Scientist: The target is a bacterial 3-hydroxylacyl-ACP dehydratase: MLIGSEEIRRLVPHAGGMCLIDIVLQWDHESIHCRSTSHQNSDHPLRRDGQLSALHAFEYAAQAAAIHGALLARVNAVAARAGYLGALRHANLAIRRLDTIAGPLDVNARLLIGDRGNAIYACQVAAAGSVVAEARITIVERPAIEPCGDD

The starting design is a 66-residue minibinder: RDEFNFSIDIEPTEEEIKKAEEVLKSGKFDLDKMDEIAKSLAKDPSEAAIIIYTIWLRLFLFFLNR

The predicted pose of the binder on its target:
């Protein structure tokens, strides 16, 4: 089931150019497959000195995991929980720069363990079928803080 | 361990978390200020650690502004 950028922006609140994922191509209770060409944008907000370090692949992975968590919350009819990156384990990079990649990035995250306090995802970022970055990402959920709600 | 194979734990103190929450709730941050805060929070100043702390800070900001 395809989920486009407009719906993604409603699932996660990364604003403007920091919403890096273009589309969800497929997802289920254990995994998500996203795609993006944002690494090719010369105005990418994470570029420094005209270059996009491949280390930023892990931002793509973190956003894919956040989208997956939001989709699971929606299917289970519960509020999405706040979360942050608690660890990056067994990280591996095959390249130094994402901006040199001509084709789209495929971002895959597979939920290995999910409980109330933590989620662990096995993540890969690939281009043209070759993995350029991979890691296990731990997402730590924070207790929800009720802001004064104004819209 | 080298620049292409690594692991990073994000273990800010409760004091650092509280200070980050207060600054982020002010709503007066741009991406360059987030990079500066991440640099000060990274206990190992490697490029990888700094970038991973910026991801942490950005996810934290995401939920605080909800």
């Amino acid at each position: 089931m395809l989920i486009g950028s407009e719906e993604i922006r409603r699932l996660v609140p990364h604003a403007g150019g920091m919403c890096l994922i273009d589309i969800v191509l497929q997802w289920d209770h254990e995994s998500i497959h996203c795609r993006s060409t944002s690494h090719q944008n010369s105005d990418h907000p994470l570029r420094r000195d005209g270059q996009l370090s491949a280390l930023h692949a892990f931002e793509y992975a973190a956003q894919a995991a956040a989208i997956h968590g939001a989709l699971l919350a929606r299917v289970n009819a519960v509020a999405a929980r706040a979360g942050y990156l608690g660890a990056l384990r067994h990280a591996n990079l095959a390249i130094r720069r994402l901006d040199t990649i001509a084709g789209p990035l495929d971002v895959n995250a597979r939920l290995l363990i999910g409980d109330r306090g933590n989620a662990i995802y096995a993540c890969q970022v690939a281009a043209a079928g070759s993995v350029v970055a991979e890691a296990r990402i731990t997402i730590v959920e924070r207790p929800a803080i009720e802001p004064c709600g104004d819209d | 361990r080298d620049e292409f194979n690594f692991s990073i734990d994000i273990e800010p103190t409760e004091e650092e978390i509280k200070k980050a929450e207060e600054v982020l709730k002010s709503g007066k941050f741009d991406l360059d200020k987030m990079d500066e805060i991440a640099k000060s929070l990274a206990k190992d100043p490697s490029e990888a650690a700094i970038i991973i702390y910026t991801i942490w800070l950005r996810l934290f900001l995401f939920f605080l502004n909800r």

How does it sit?

Colleague: These structures and binding effects are all computed, so they are plausible estimates rather than measurements. The binder's Phe4, Phe6, Ile8 and Ile10 form backbone hydrogen bonds along the target's Gly86 to Leu93. Its third helix covers target Leu55, Phe58, Tyr84 and Leu85, and its Arg58 pairs with target Glu59.

Scientist: Would Ile10→Tyr + Ile55→Met make the binder worse or better?

Colleague: Worse, by prediction, so the start remains our reference. Both isoleucines touch target Leu85, from the strand and third helix respectively. Longer side chains may fit poorly there, but the variant has no reliable pose.

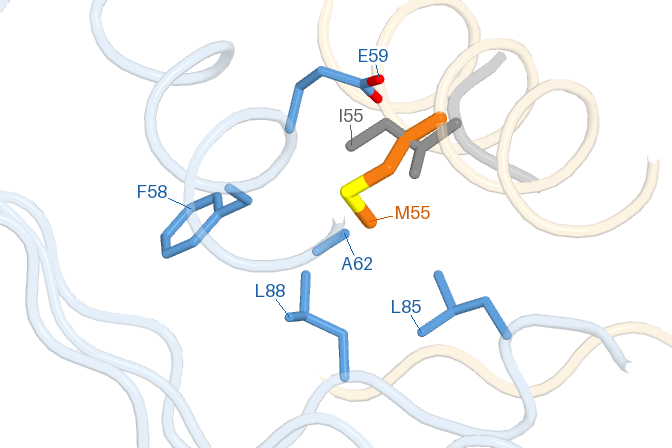
Ile55→Met near target Phe58, Glu59 and Leu85, with the old side chain gray, the new orange and target residues blue. Only one of the repeated predictions is pictured each time, with dashes for its possible hydrogen bonds; a bond that most other predictions lack is treated as absent in the text.

Scientist: Is Phe4→Leu + Asp9→Glu neutral for binding?

Colleague: Yes, predicted neutral. Leucine loses the packing against target Arg96 but still holds target Leu93, while glutamate preserves the negative charge and the salt bridge to target Arg89.

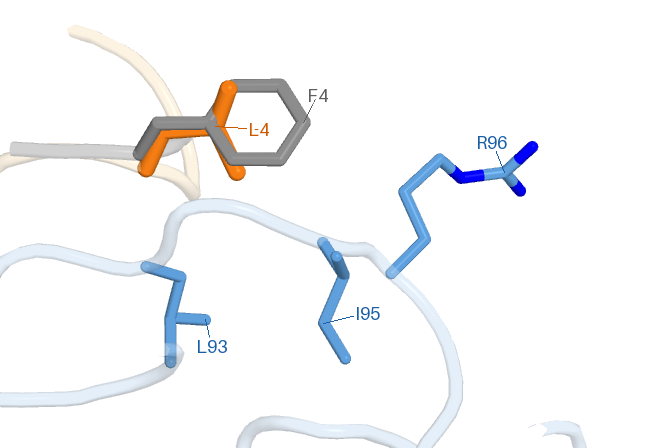
Phe4→Leu beside target Leu93, Ile95 and Arg96.

Scientist: How does Phe6→Met + Ile52→Leu stack up against the reference?

Colleague: Behind it, as modelled, with no dependable placement. Both original residues contact target Phe58 and Leu88. The replacements are also hydrophobic, suggesting that shape matters at this patch.

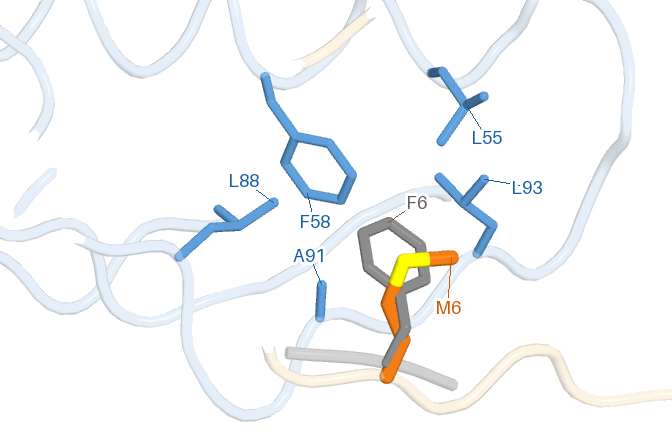
Phe6→Met among target Leu55, Phe58 and Leu88.

Scientist: Could Arg58→Val + Phe60→Asp boost affinity?

Colleague: No, predicted binding falls sharply, and the pose is uncertain. Valine cannot reproduce arginine's salt bridge to target Glu59, and aspartate puts charge where a ring grazed target Tyr84. Either could hurt.

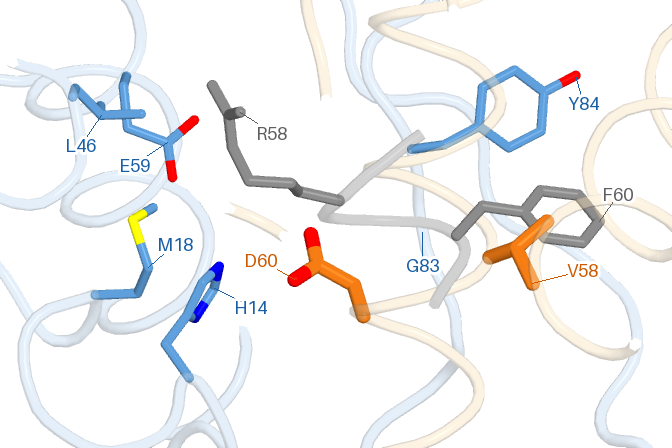
Arg58→Val + Phe60→Asp overlaid on the reference pose, near target Met18, Glu59 and Tyr84.

Scientist: Would Trp56→Leu + Phe62→Met weaken or strengthen binding?

Colleague: Neither, in the prediction. The smaller leucine only brushes target Tyr84, while methionine keeps the contact with target Val12. The binder shifts, and new strand hydrogen bonds perhaps offset those lost near its N-terminus.

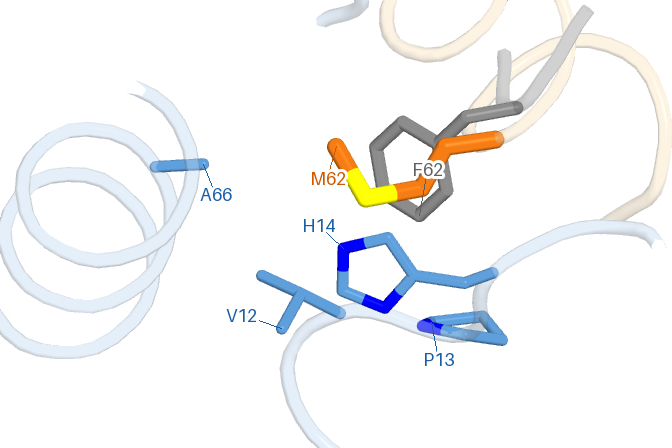
Phe62→Met beside target Val12, Pro13 and His14.

Scientist: Is Ser7→Asn + Ile8→Val a neutral change?

Colleague: Yes, computed binding stays about level. Asparagine, like serine, hydrogen-bonds to the backbone of target His90. Position 8 bonds to target Leu88 through its backbone, which valine preserves.

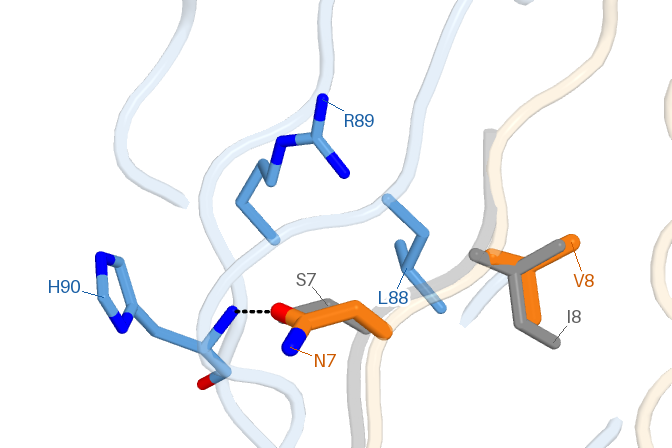
Ser7→Asn + Ile8→Val along target Leu88, Arg89 and His90.

Scientist: How does Ile8→Val + Trp56→Leu compare with the reference?

Colleague: Roughly level, as predicted. In a shifted pose, leucine trades target Tyr84 for Leu85 and Ala87, and valine rests against target Leu88. Hydrophobic packing seems to be redistributed.

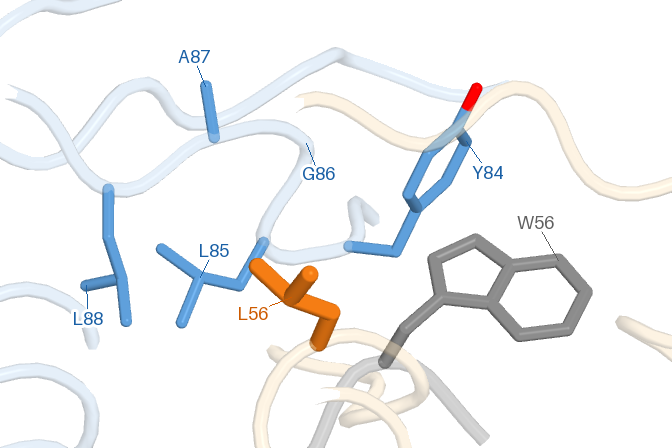
Trp56→Leu near target Tyr84, Leu85 and Ala87.

Scientist: Could Phe6→Ile + Ile52→Gln tighten binding?

Colleague: No, it is expected to weaken it, and no clear pose emerges. The nonpolar patch at target Phe58 and Leu88 would lose an aromatic partner and face a polar amide, both plausible costs.

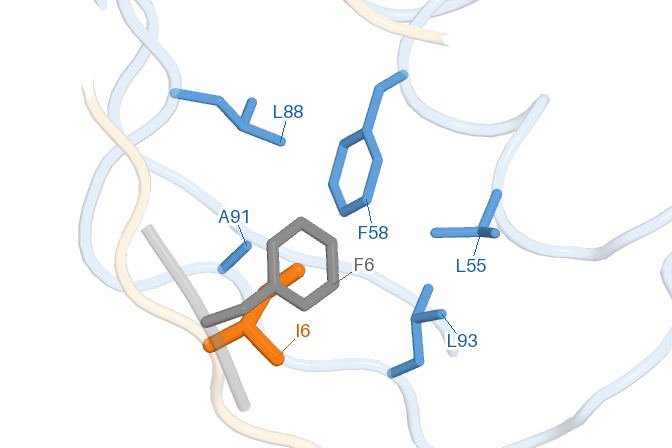
Phe6→Ile overlaid on the reference pose, among target Leu55, Phe58 and Leu88.

Scientist: Hypothetically, would Arg58→Lys + Phe62→Val bind worse or better?

Colleague: Neither, as modelled. Lysine leaves target Glu59 and Met18 for Leu46, and valine loses the ring's contacts with target Val12 and Pro13. As the pose moves, binder Glu14 pairs with target Arg142, possibly compensating.

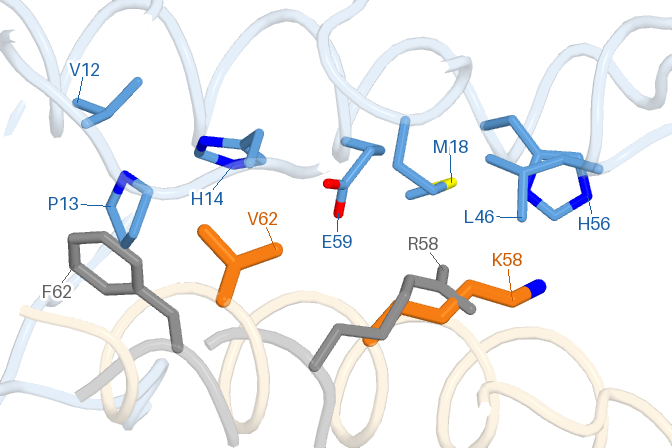
Arg58→Lys + Phe62→Val near target Val12, Pro13, Leu46 and Glu59.

Scientist: Does Ser7→Pro + Ile52→Met leave binding unchanged?

Colleague: No, it is predicted to be strongly detrimental, leaving the pose unresolved. Proline may distort the backbone beside target Arg89 and His90, and methionine may fit target Phe58 and Leu88 less well than branched isoleucine.

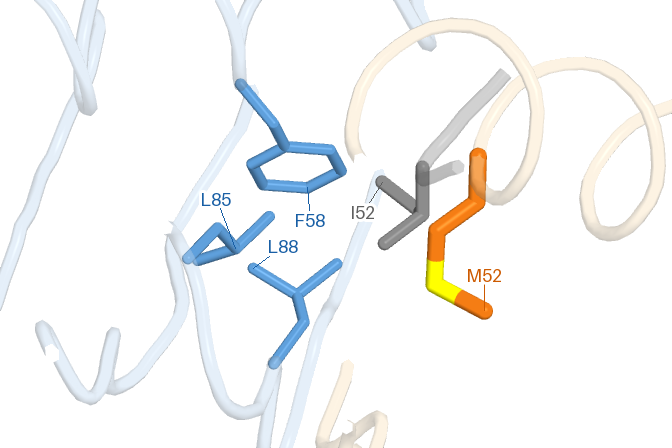
Ile52→Met overlaid on the reference pose, against target Phe58, Leu85 and Leu88.

Scientist: Where does Phe6→Trp + Leu59→Phe stand against the reference?

Colleague: About level in predicted binding. Tryptophan retains the packing on target Leu55, Phe58 and Leu88. Phenylalanine exchanges target Leu85 for His14, Ala62 and Gln63, while binder Phe4 loses its hold, so gains and losses may cancel.

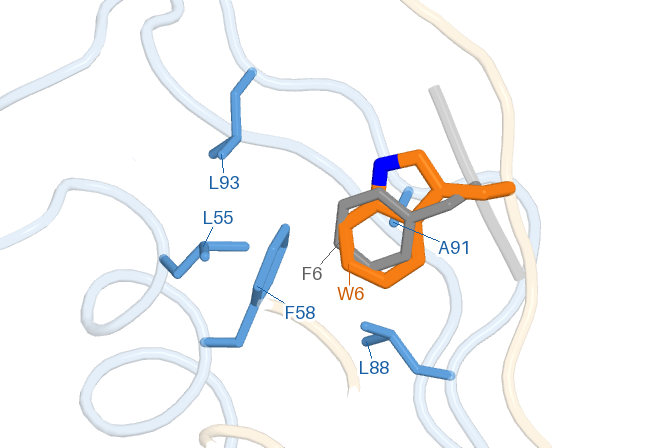
Phe6→Trp among target Leu55, Phe58, Leu88 and Ala91.

Scientist: Could Phe4→Asn + Phe62→Trp raise affinity?

Colleague: No, it is expected to stay level. Asparagine keeps the backbone bond to target Leu93 but loses the ring's packing. The bulkier tryptophan leaves target Pro13 and reaches His14, Gln63 and Ala66.

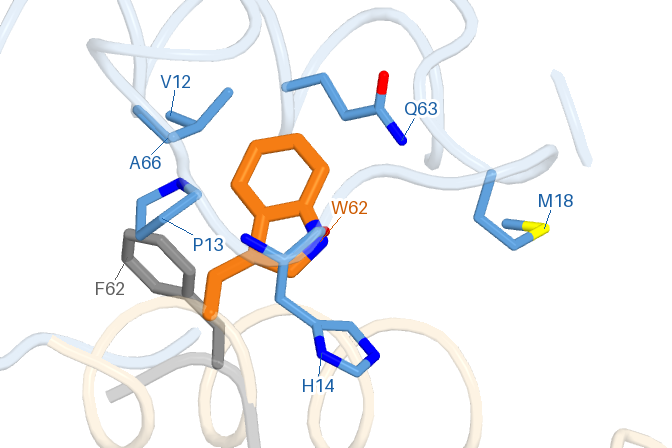
Phe62→Trp near target Val12, His14, Gln63 and Ala66.

Scientist: Would Asn5→Trp + Phe62→Ile hurt or help?

Colleague: Hurt, by prediction, with no trustworthy pose. Asparagine hydrogen-bonds to target Asn92, and phenylalanine meets target Val12 and Pro13. Since binder position 62 tolerates several replacements, suspicion leans toward tryptophan, though neither substitution is isolated.

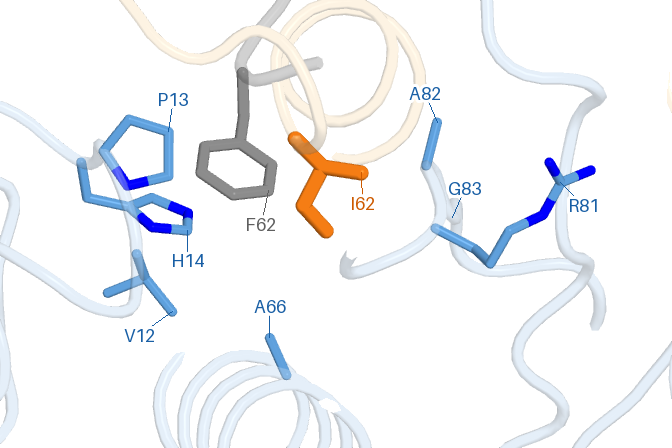
Phe62→Ile overlaid on the reference pose, near target Val12, Pro13 and His14.

Scientist: Is Phe4→Val + Phe63→Asp neutral?

Colleague: No, computed binding is far worse, and placement is uncertain. Binder position 4, beside target Leu93, accepts leucine and asparagine. The likelier problem is a charge replacing the ring that lies against target Arg81, Ala82 and Gly83.

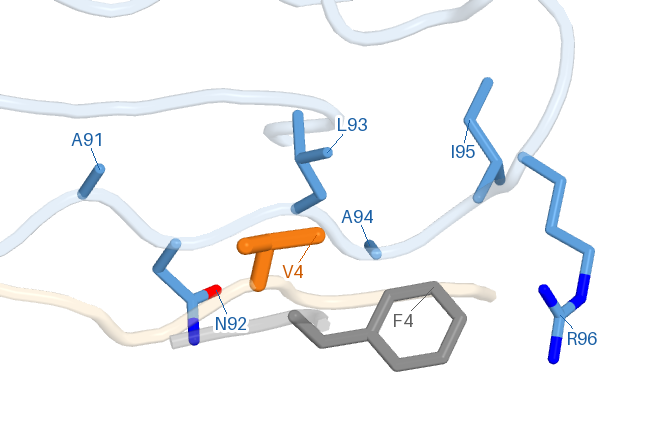
Phe4→Val overlaid on the reference pose, beside target Leu93 and Arg96.

Scientist: How does Leu31→Glu + Trp56→Phe stack up?

Colleague: Ahead in the prediction, so both carry forward as the new reference. Position 31, in the second helix, moves from target Pro45 to Met18 and Leu46. Phenylalanine keeps target Tyr84 and adds Leu85, perhaps because a smaller ring settles more easily. Either substitution could be responsible.

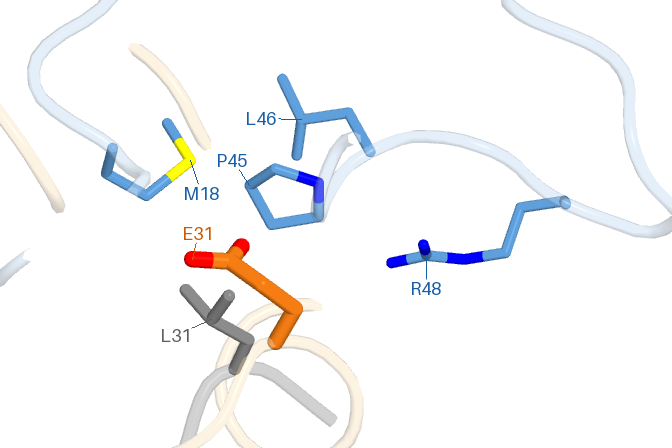
Leu31→Glu near target Met18, Pro45, Leu46 and Arg48.

Scientist: Could Phe56→Val + Phe60→Tyr boost binding?

Colleague: No, modelled binding drops steeply. Both phenylalanines rest on target Tyr84. Valine reaches only target Leu85, and tyrosine instead hydrogen-bonds to target Arg142, apparently a poor exchange for aromatic packing.

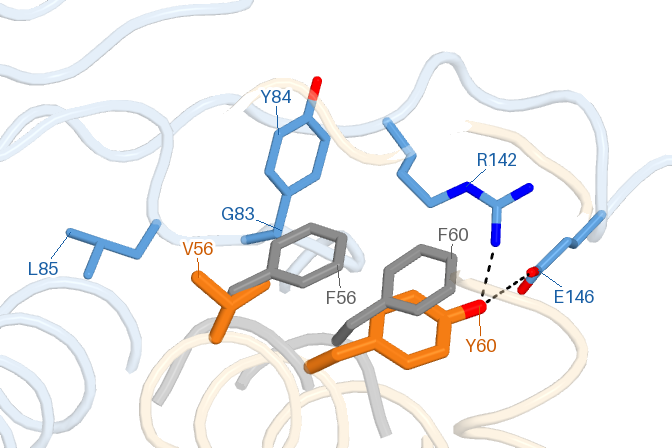
Phe56→Val + Phe60→Tyr around target Tyr84, Leu85 and Arg142.

Scientist: Would Asn5→Met + Asp9→Gln make binding worse or better?

Colleague: Worse, as computed. Methionine loses the hydrogen bond to target Asn92, and uncharged glutamine gives up the salt bridge to target Arg89. These polar links may help steady this pose.

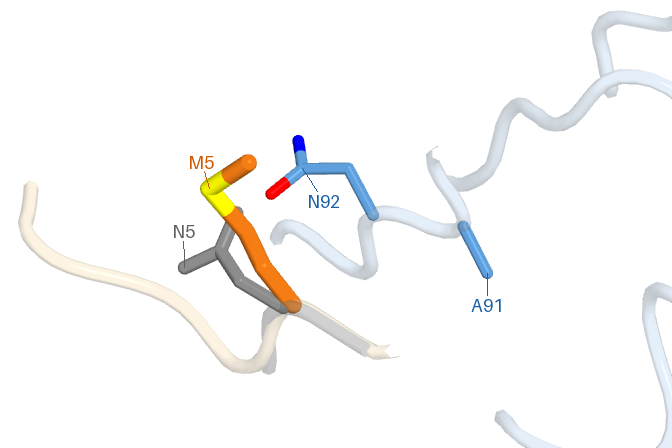
Asn5→Met beside target Ala91 and Asn92.

Scientist: Is Arg1→Met + Leu59→Ser neutral as far as binding goes?

Colleague: No, it is predicted to be strongly beneficial and becomes the reference. Methionine merely grazes target Arg96, where arginine had no stable contact. Serine still touches target Tyr84 but replaces leucine's packing on target Leu85 with a hydrogen bond to its backbone. The pose shifts, with binder Ile8 now bonding to target His90 and Ala91. Serine's small, polar side chain is a plausible cause, though no trial isolates it.

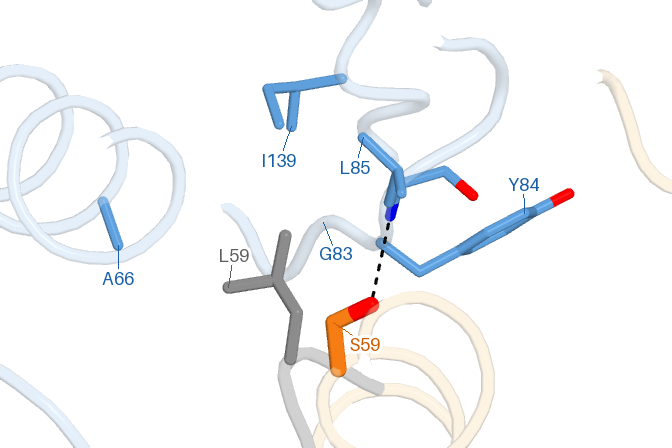
Leu59→Ser beside target Gly83, Tyr84 and Leu85.

Scientist: Which design is best overall?

Colleague: The one carrying Arg1→Met + Leu31→Glu + Trp56→Phe + Leu59→Ser, which has a confidently modelled interface and is predicted to bind far better than the start: MDEFNFSIDIEPTEEEIKKAEEVLKSGKFDEDKMDEIAKSLAKDPSEAAIIIYTIFLRSFLFFLNR

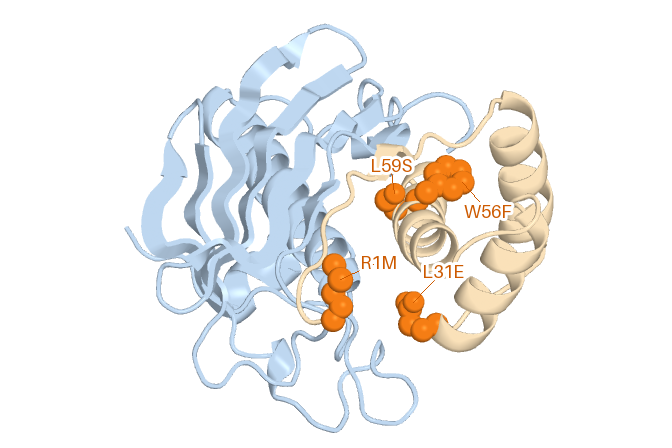
The final complex, with the target pale blue, the binder pale orange and side chains differing from the start as orange spheres.

Scientist: What does this target want from a binder?

Colleague: The predictions favor a strand, here Ile8 to Ile10, paired with the target backbone from Leu88 to Ala91. Charges complement it: binder Glu11 meets target Arg89, binder Asp32 and Asp35 meet target Arg48, and binder Arg58 meets target Glu59.

They also favor a hydrophobic helix face, with binder Ile51, Ile52 and Ile55 covering target Leu55, Phe58 and Leu88, and binder Phe56, Phe60 and Phe63 surrounding target Tyr84. Glutamate at binder position 31 and a small hydrogen-bonding residue at 59 accompany the gains, while 4 and 62 are fairly permissive.

Because the substitutions come in pairs, the warnings are tentative. On the binder, the predictions argue against replacing Ile52, removing the aromatic ring at 6, or placing bulky hydrophobic residues at 5, proline at 7, valine at 56 or 58, tyrosine at 60, or aspartate at 60 or 63.